The target was nucleoid-associated protein HG443_002630 from Candidatus Saccharibacteria.

Target sequence: MAGFKDQMAMMQKLRKAQKELANELVEVEAGDGAVVIQFSGELKVVDVKIDPELIDLDNKAQLEGWIKSAIRDGLKAAQEVATEKMKPLMGGLGGMMGM

Starting nanobody, numbered sequentially along the chain: QVQLVETGGGLVQPGGSLRLSCTASGFTVSDYRMRWVRQAPGKGLEWLSGITRNRDIITYADSVKGRFTISRDNAKNTLYLQMNSLQPDDTAVYFCAANSSGSVVFINSGRGFDYWGQGTQVTVSS

A model of the two together, with the target as the first chain:
Amino acid sequence: MAGFKDQMAMMQKLRKAQKELANELVEVEAGDGAVVIQFSGELKVVDVKIDPELIDLDNKAQLEGWIKSAIRDGLKAAQEVATEKMKPLMGGLGGMMGM
Amino acid sequence: QVQLVETGGGLVQPGGSLRLSCTASGFTVSDYRMRWVRQAPGKGLEWLSGITRNRDIITYADSVKGRFTISRDNAKNTLYLQMNSLQPDDTAVYFCAANSSGSVVFINSGRGFDYWGQGTQVTVSS
């Protein structure tokens, strides 16, 4: 009985944490504001903004570099958020499953 | 010394409007990425809106899109948030925040912001 209620409580905490990750936002920019991307803690792209006045289409490689940098840094930061949110639950889940 | 000061909060009835101001001293708002963020009682930080440096590329959270309007007056070194159609769940402390460098901002924890104001309380109640 106690083990079942503990498992249900942990599952509720996991579901809540997953829902909260969807609302976590990370914002990254490159090119001095030319490219701005928002990521969720679920590693989803929430929004992309490009400032056309800062873009030189004759230098496409520069824009591509800014986009690559923004995606790389944003995914890394979003992953950090997800890890920090889930880390306390991993200890509790491990205790529930094996201890 | 660098300061951000929010004003314009208060008590308003549901459906009402308020305009918040955020005046900067010690730096120029057009040199910074400026944001409005709020914290409802017992909740984490919620990003609302942002405006880019020197250019008015403006973003809004879905929860406030169509109701809130961010703007900037560079001559007064002031950021504004016009809030319309206010509802009880808009009750919160409202902050402005700024960053000029650092490519990553963690909205809900506030990491990556250079400056924060002290906040102004908005209460929407009958």

All structures and effects on binding were computed, and none was tested by experiment.

The first step introduced p.Arg55Lys into CDR2, and the predicted effect was neutral. Arg55 had formed salt bridges with target Asp51 and Glu53, whereas lysine touched both but paired only with Glu53. The bridge to Asp51 therefore seemed dispensable. The starting nanobody remained the template, the best design so far on which each new step was built.

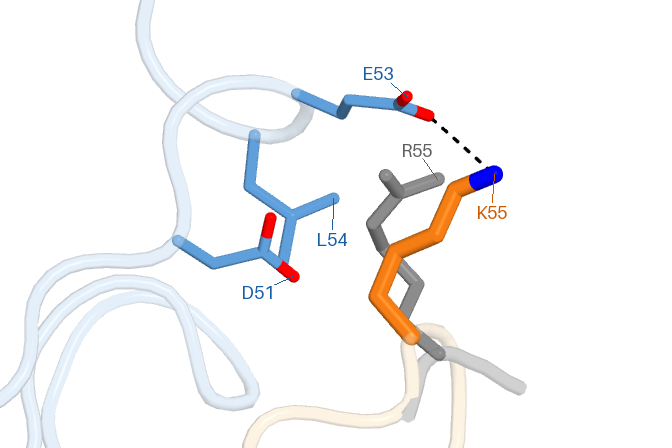
The p.Arg55Lys mutation, with the old side chain in gray, the new one in orange, and target Asp51, Glu53 and Leu54 in blue. These views use one predicted model apiece and draw its polar contacts as dashes; the text follows the consensus of the predictions, so the two can differ.

In CDR3, p.Val104Asn/p.Phe106Tyr had a negative predicted effect. Asn104 still lay against target Val28, and Tyr106 against target Val26, Ala77 and Val81, so the contacts offered no clear explanation. Placing a polar amide against valine may have been costly, but this step did not separate the mutations.

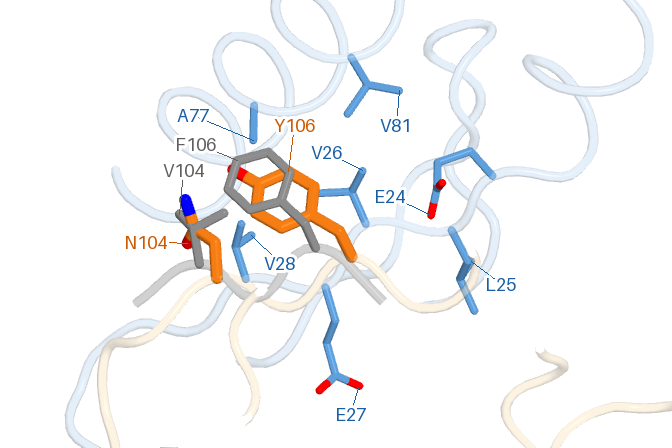
The p.Val104Asn/p.Phe106Tyr mutations near target Val26, Val28, Ala77 and Val81.

For p.Val105His, the predicted effect was negative. Val105 had made a backbone-to-backbone hydrogen bond with Glu27 in a target strand, and the variant could not be placed reliably on the target. Histidine has the same backbone groups, so the cause was probably indirect: beta-branched valine favors the extended shape needed for strand pairing.

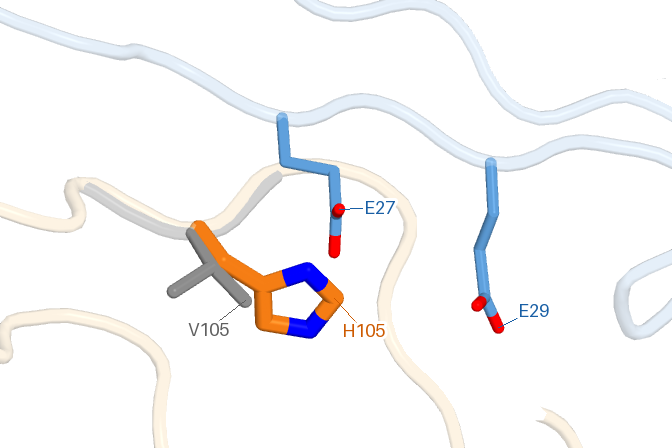
The p.Val105His mutation beside target Glu27 and Glu29.

The pair p.Arg35Lys/p.Val105Lys gave a strongly negative predicted effect. Both original residues had engaged target Glu27, Arg35 of CDR1 through a salt bridge and Val105 through its backbone. Although lysines might seem suited to an acidic neighbor, no dependable binding arrangement emerged, and the loss could not be assigned to either mutation.

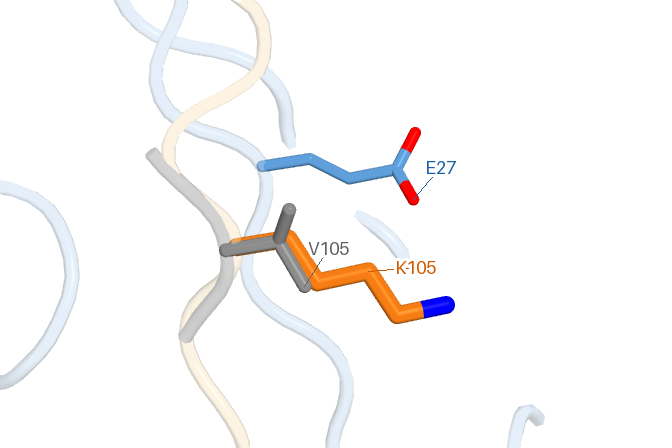
The p.Val105Lys mutation beside target Glu27.

With p.Ile57Asn/p.Val105His, the predicted effect was strongly negative. In the template, Ile57 of CDR2 rested against target Asp51 while Val105 paired with the target strand; in the variant, the nanobody's placement was uncertain. The decline exceeded that for His105 alone, suggesting an added cost of replacing the nonpolar isoleucine.

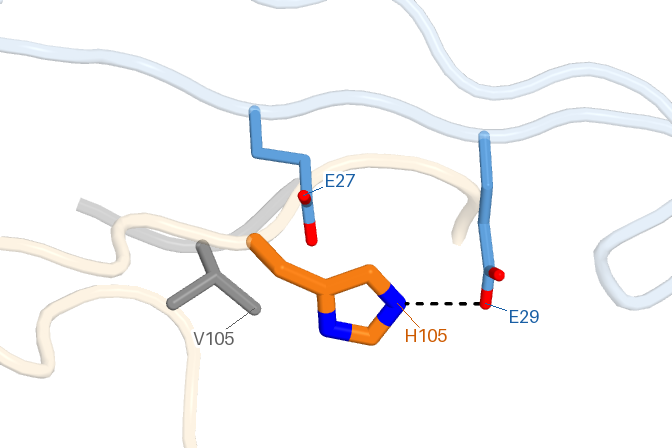
The p.Val105His mutation with target Glu27 and Glu29.

The next step, p.Arg33Tyr/p.Phe106Arg, had a negative predicted effect. Binder position 33 exchanged salt bridges to target Glu27 and Glu29 for hydrogen bonds to Glu29 and the Gly33 backbone. Arg106 kept contact with target Val81 and paired with Glu84, but left Val26 and Ala77. Either the lost charge pairing in CDR1 or the reduced nonpolar packing in CDR3 could have been responsible.

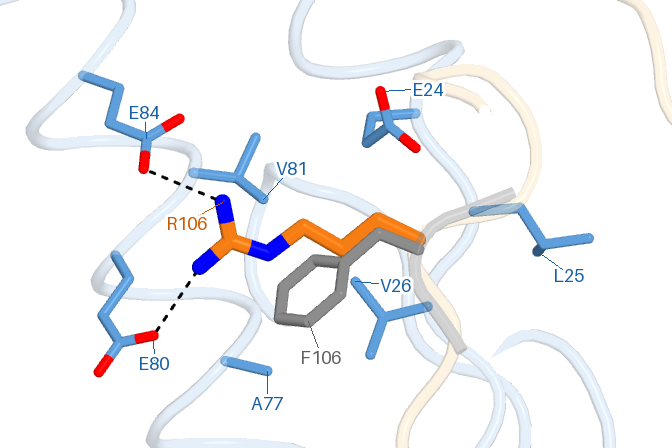
The p.Phe106Arg mutation among target Val26, Ala77, Val81 and Glu84.

The predicted effect of p.Val104Arg was negative. Arginine kept the contact with target Val28, reached Ala77 and formed a salt bridge with Glu80. Binder residues 107 to 109 gained backbone hydrogen bonds to target Glu24, but Asn108 lost its bond to the target Leu25 backbone, and framework Trp47 left target Gln38. Accommodating the long side chain may have shifted the interface unfavorably.

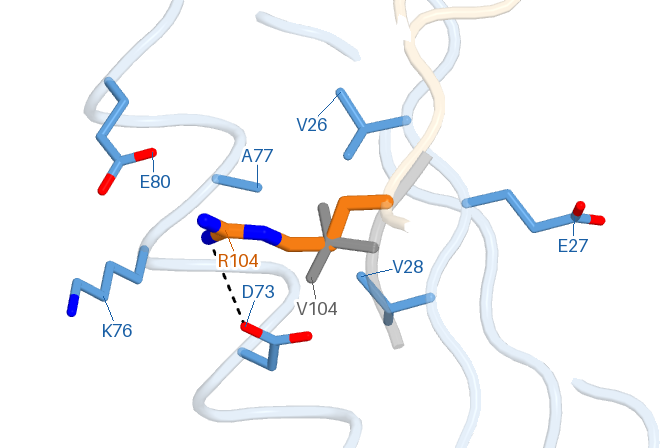
The p.Val104Arg mutation near target Val28, Ala77 and Glu80.

In CDR1, p.Arg35Tyr was neutral in its predicted effect. Tyrosine replaced the salt bridge to target Glu27 with a hydrogen bond and packing, and binder Ile107 also came against that glutamate. An uncharged donor apparently served about as well as arginine here. The template was still the starting sequence.

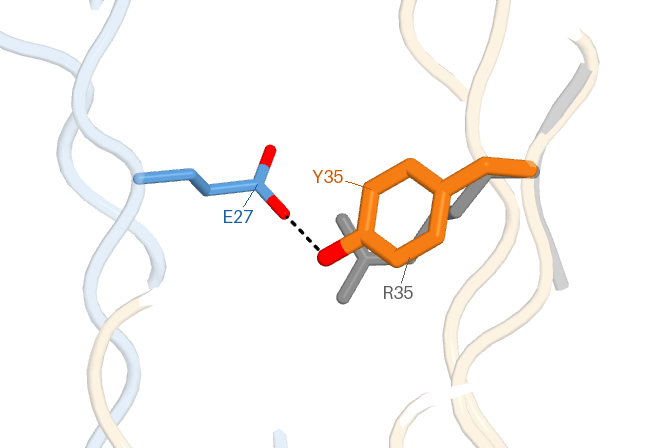
The p.Arg35Tyr mutation beside target Glu27.

In CDR3, p.Ser103Thr had a positive predicted effect. Serine had only grazed target Glu27 and Val28, and threonine made little contact itself. Nearby, however, Val104 gained packing against target Asp73, and Phe106 against target Glu24 and Ala78, while Arg55 in CDR2 lost its salt bridges. The beta-branched threonine may have acted by shaping the loop and seating its neighbors. This variant became the template.

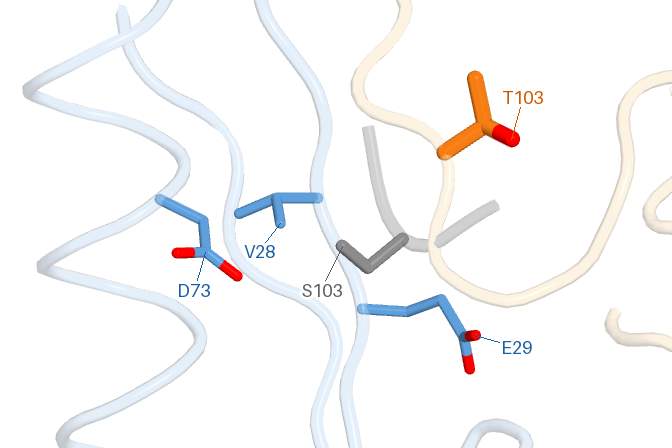
The p.Ser103Thr mutation near target Val28, Glu29 and Asp73.

On this template, p.Val105Arg produced a strongly negative predicted effect. Valine had both packed against target Glu27 and bonded to its backbone, whereas arginine left no trustworthy model of the complex. As with histidine and lysine, a larger polar side chain seemed a poor substitute for a compact strand-forming one, even with a complementary charge.

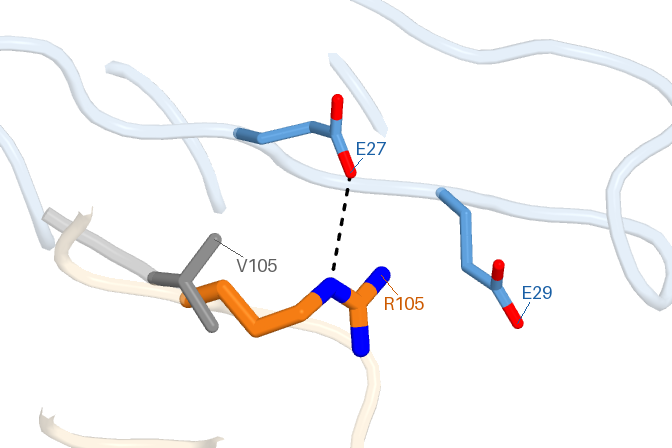
The p.Val105Arg mutation beside target Glu27 and Glu29.

For p.Asp56Gly/p.Ser101Asn, the predicted effect was positive. Asp56 had made no lasting contact, and glycine merely brushed target Asp51, but Asn54 gained a hydrogen bond to that aspartate and Ile57 gained packing against target Val36 and Ile50. In CDR3, Asn101 lay against target Glu29 and bonded to Asp32, where serine had bonded to Glu29. Removing a negative charge or freeing the backbone may have let CDR2 settle closer. Both mutations were carried forward.

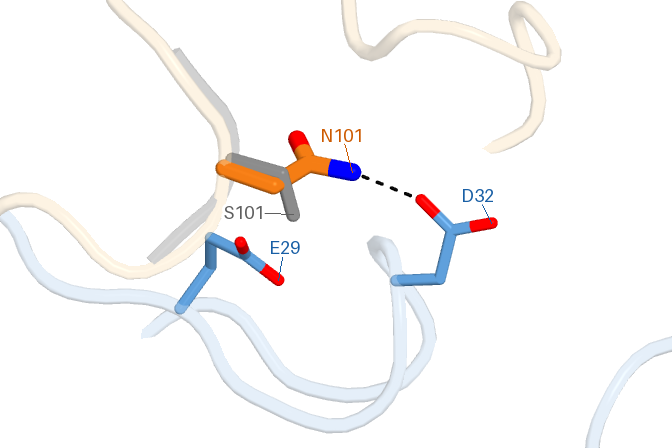
The p.Ser101Asn mutation with target Glu29 and Asp32.

A negative predicted effect followed from p.Arg33Lys/p.Gly56Glu. Lys33 formed a salt bridge with target Glu29 in place of arginine's bridge with Glu27. Glu56 brought a negative charge close to target Asp51, and Ile57 lost contact with target Ile50. Repulsion at CDR2 was a plausible cause, although the lysine could also have contributed.

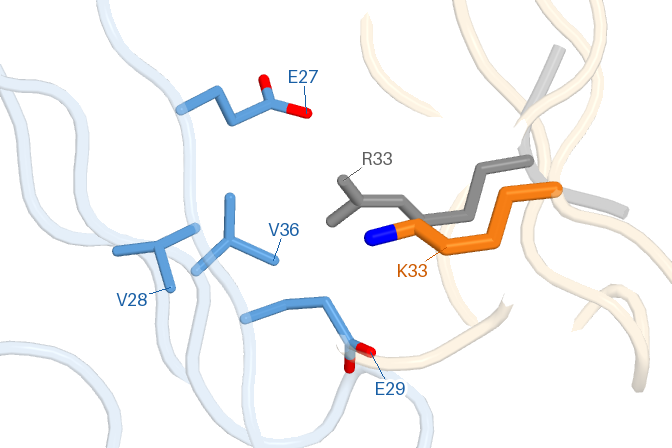
The p.Arg33Lys mutation near target Glu27, Glu29 and Val36.

The predicted effect of p.Arg53Lys was neutral. Lysine preserved the CDR2 salt bridge with target Asp32 while giving up arginine's packing against it, which suggested that the charge mattered more than the exact shape. The template kept Arg53.

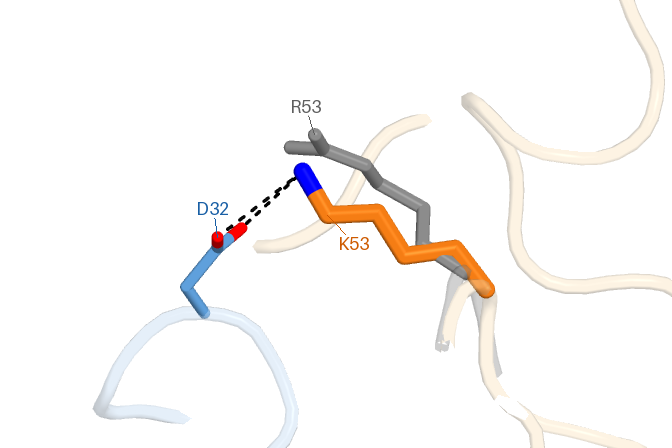
The p.Arg53Lys mutation beside target Asp32.

With p.Asn108Asp, the predicted effect was strongly negative. Asn108 in CDR3 had rested against target Glu24 and hydrogen-bonded to the backbone of target Asn23. Aspartate kept the packing and a backbone bond to Glu24, but lost the bond to Asn23. Though similar in size, it replaced a hydrogen-bond donor with a negative charge beside another, which probably explained the large penalty.

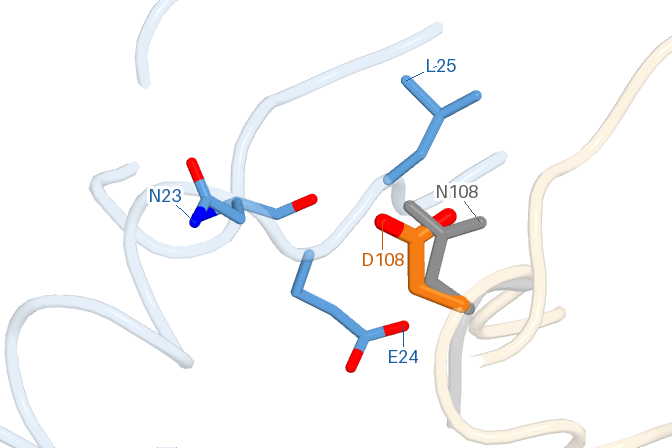
The p.Asn108Asp mutation with target Asn23, Glu24 and Leu25.

In CDR2, p.Gly56Glu/p.Ile57Asp had a strongly negative predicted effect. Ile57 had lain across target Val36, Lys49, Ile50 and Asp51, but neither new residue held a stable contact. Asn54 also lost its bond to target Asp51, and Trp47 its packing against target Leu25. Lost hydrophobic surface and added negative charge likely combined to loosen this side of the interface.

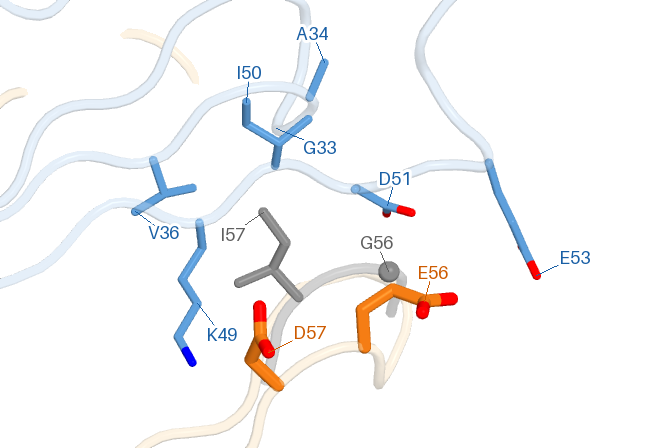
The p.Gly56Glu/p.Ile57Asp mutations near target Val36, Lys49, Ile50 and Asp51.

The reversion p.Asn101Ser gave a neutral predicted effect. Serine hydrogen-bonded to both of asparagine's target partners, Glu29 and Asp32, and Arg33 gained a salt bridge to target Glu29. Either small polar residue appeared adequate, pointing to Gly56 as the likelier source of the earlier joint gain. Asn101 stayed in the template.

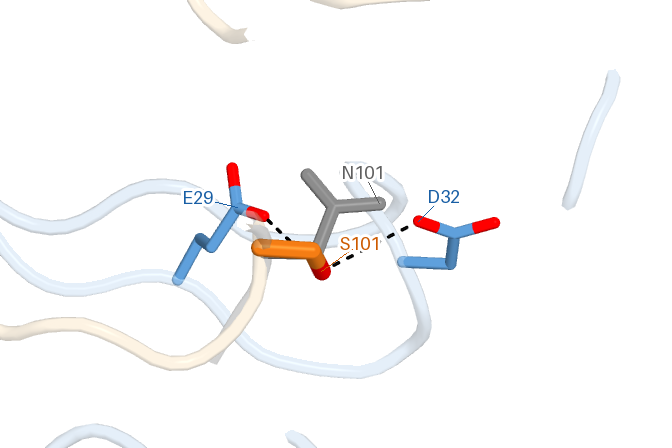
The p.Asn101Ser mutation beside target Glu29 and Asp32.

For p.Ser109Lys in CDR3, the predicted effect was negative. Serine's hydrogen bonds with target Glu24 gave way to a salt bridge, and the lysine touched target Val81 but also approached the like charge of target Lys85. Val104 lost packing against target Asp73 and Ala77, and Phe106 against target Glu24. The new ion pair apparently did not repay the repulsion and disturbed packing.

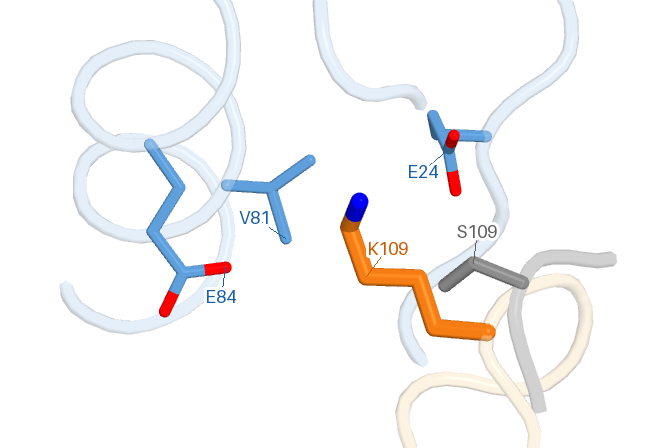
The p.Ser109Lys mutation near target Glu24, Val81 and Glu84.

The combination p.Gly56Ala/p.Phe106Asp had a strongly negative predicted effect. Ala56 made contact with target Asp51. Phe106 had spanned target Glu24, Val26, Ala77, Ala78 and Val81, whereas aspartate packed only against Val81 and brought its charge close to Glu24. A short acid on this largely nonpolar patch was the likelier cause, although the alanine was not tested alone.

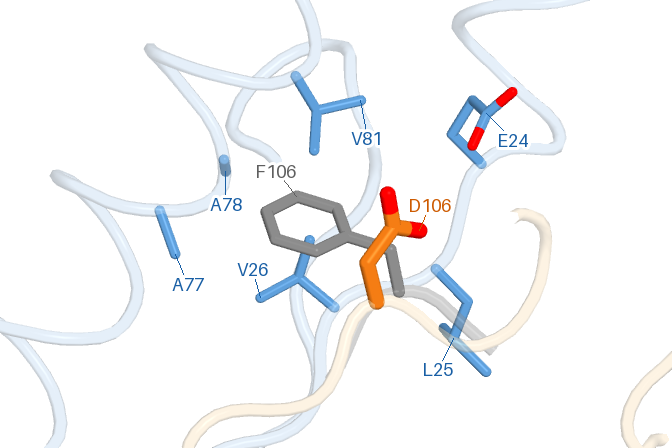
The p.Phe106Asp mutation among target Glu24, Val26, Ala77, Ala78 and Val81.

Introduced alone, p.Phe106Tyr had a positive predicted effect. The ring stayed against target Val26, Ala77 and Val81, and the side chain added a hydrogen bond to target Glu80. Thr103 gained backbone pairing with target Glu29, and Asn108 bonded to the target Leu25 backbone, although binder Asn101, Gly102 and Val104 each gave up contact elsewhere. Tyrosine seemed to preserve the nonpolar packing while satisfying a polar edge, and it was kept. Its earlier decline alongside Asn104 may thus have reflected that partner mutation or the different template.

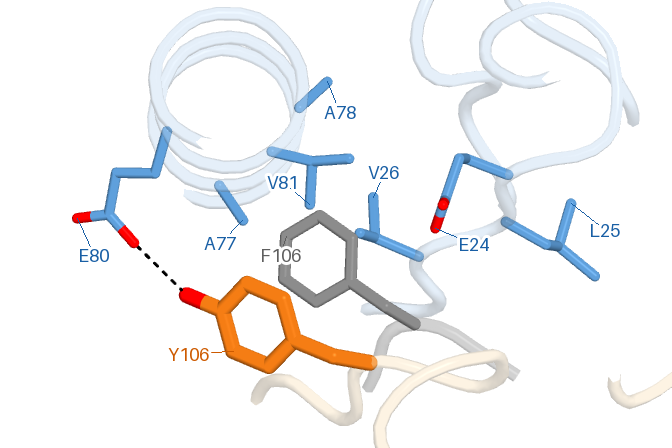
The p.Phe106Tyr mutation among target Val26, Ala77, Glu80 and Val81.

The best design of the series carried p.Asp56Gly/p.Ser101Asn/p.Ser103Thr/p.Phe106Tyr. Relative to the starting nanobody, the predicted effect was strongly positive, and the interface was modeled with confidence.

Final sequence: QVQLVETGGGLVQPGGSLRLSCTASGFTVSDYRMRWVRQAPGKGLEWLSGITRNRGIITYADSVKGRFTISRDNAKNTLYLQMNSLQPDDTAVYFCAANSNGTVVYINSGRGFDYWGQGTQVTVSS

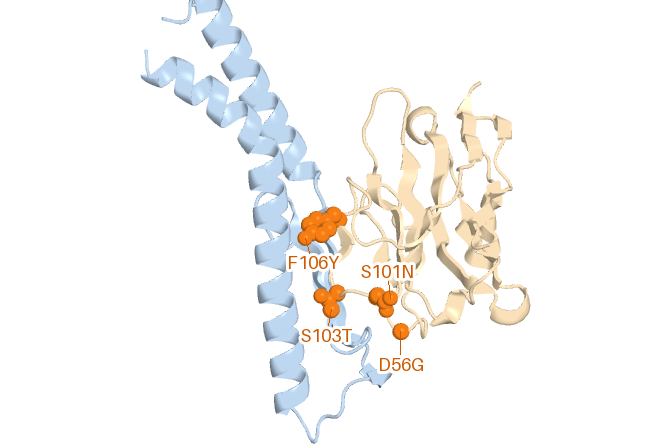
The whole final complex, with the target in pale blue, the binder in pale orange, and side chains that differ from the start as orange spheres.

Overall, the predictions favored a CDR3 that ran along the target strand, with the backbones of Thr103, Val105 and Ile107 paired to target Glu29, Glu27 and Leu25. They favored beta-branched residues at binder positions 103 to 105, and an aromatic ring at 106, preferably tyrosine, between target Val26 and the helix bearing Ala77, Glu80 and Val81. Beside target Glu24, the neutral polar Asn108 and Ser109 were preferred. In CDR2, the favored arrangement was glycine at 56 followed by hydrophobic Ile57, while framework Trp47 covered target Leu25 and Gln38.

Around this core, binder Arg33, Arg35, Arg53 and Arg111 met target Glu29, Glu27, Asp32 and Glu80, respectively, with tyrosine tolerated at 35 and lysine at 53. The predictions disfavored variants with acids at binder positions 56, 57, 106 or 108, but also those with long basic side chains at 104, 105 or 109. Even on this acidic surface, an added salt bridge was not expected to help when it came at the expense of the loop's fit.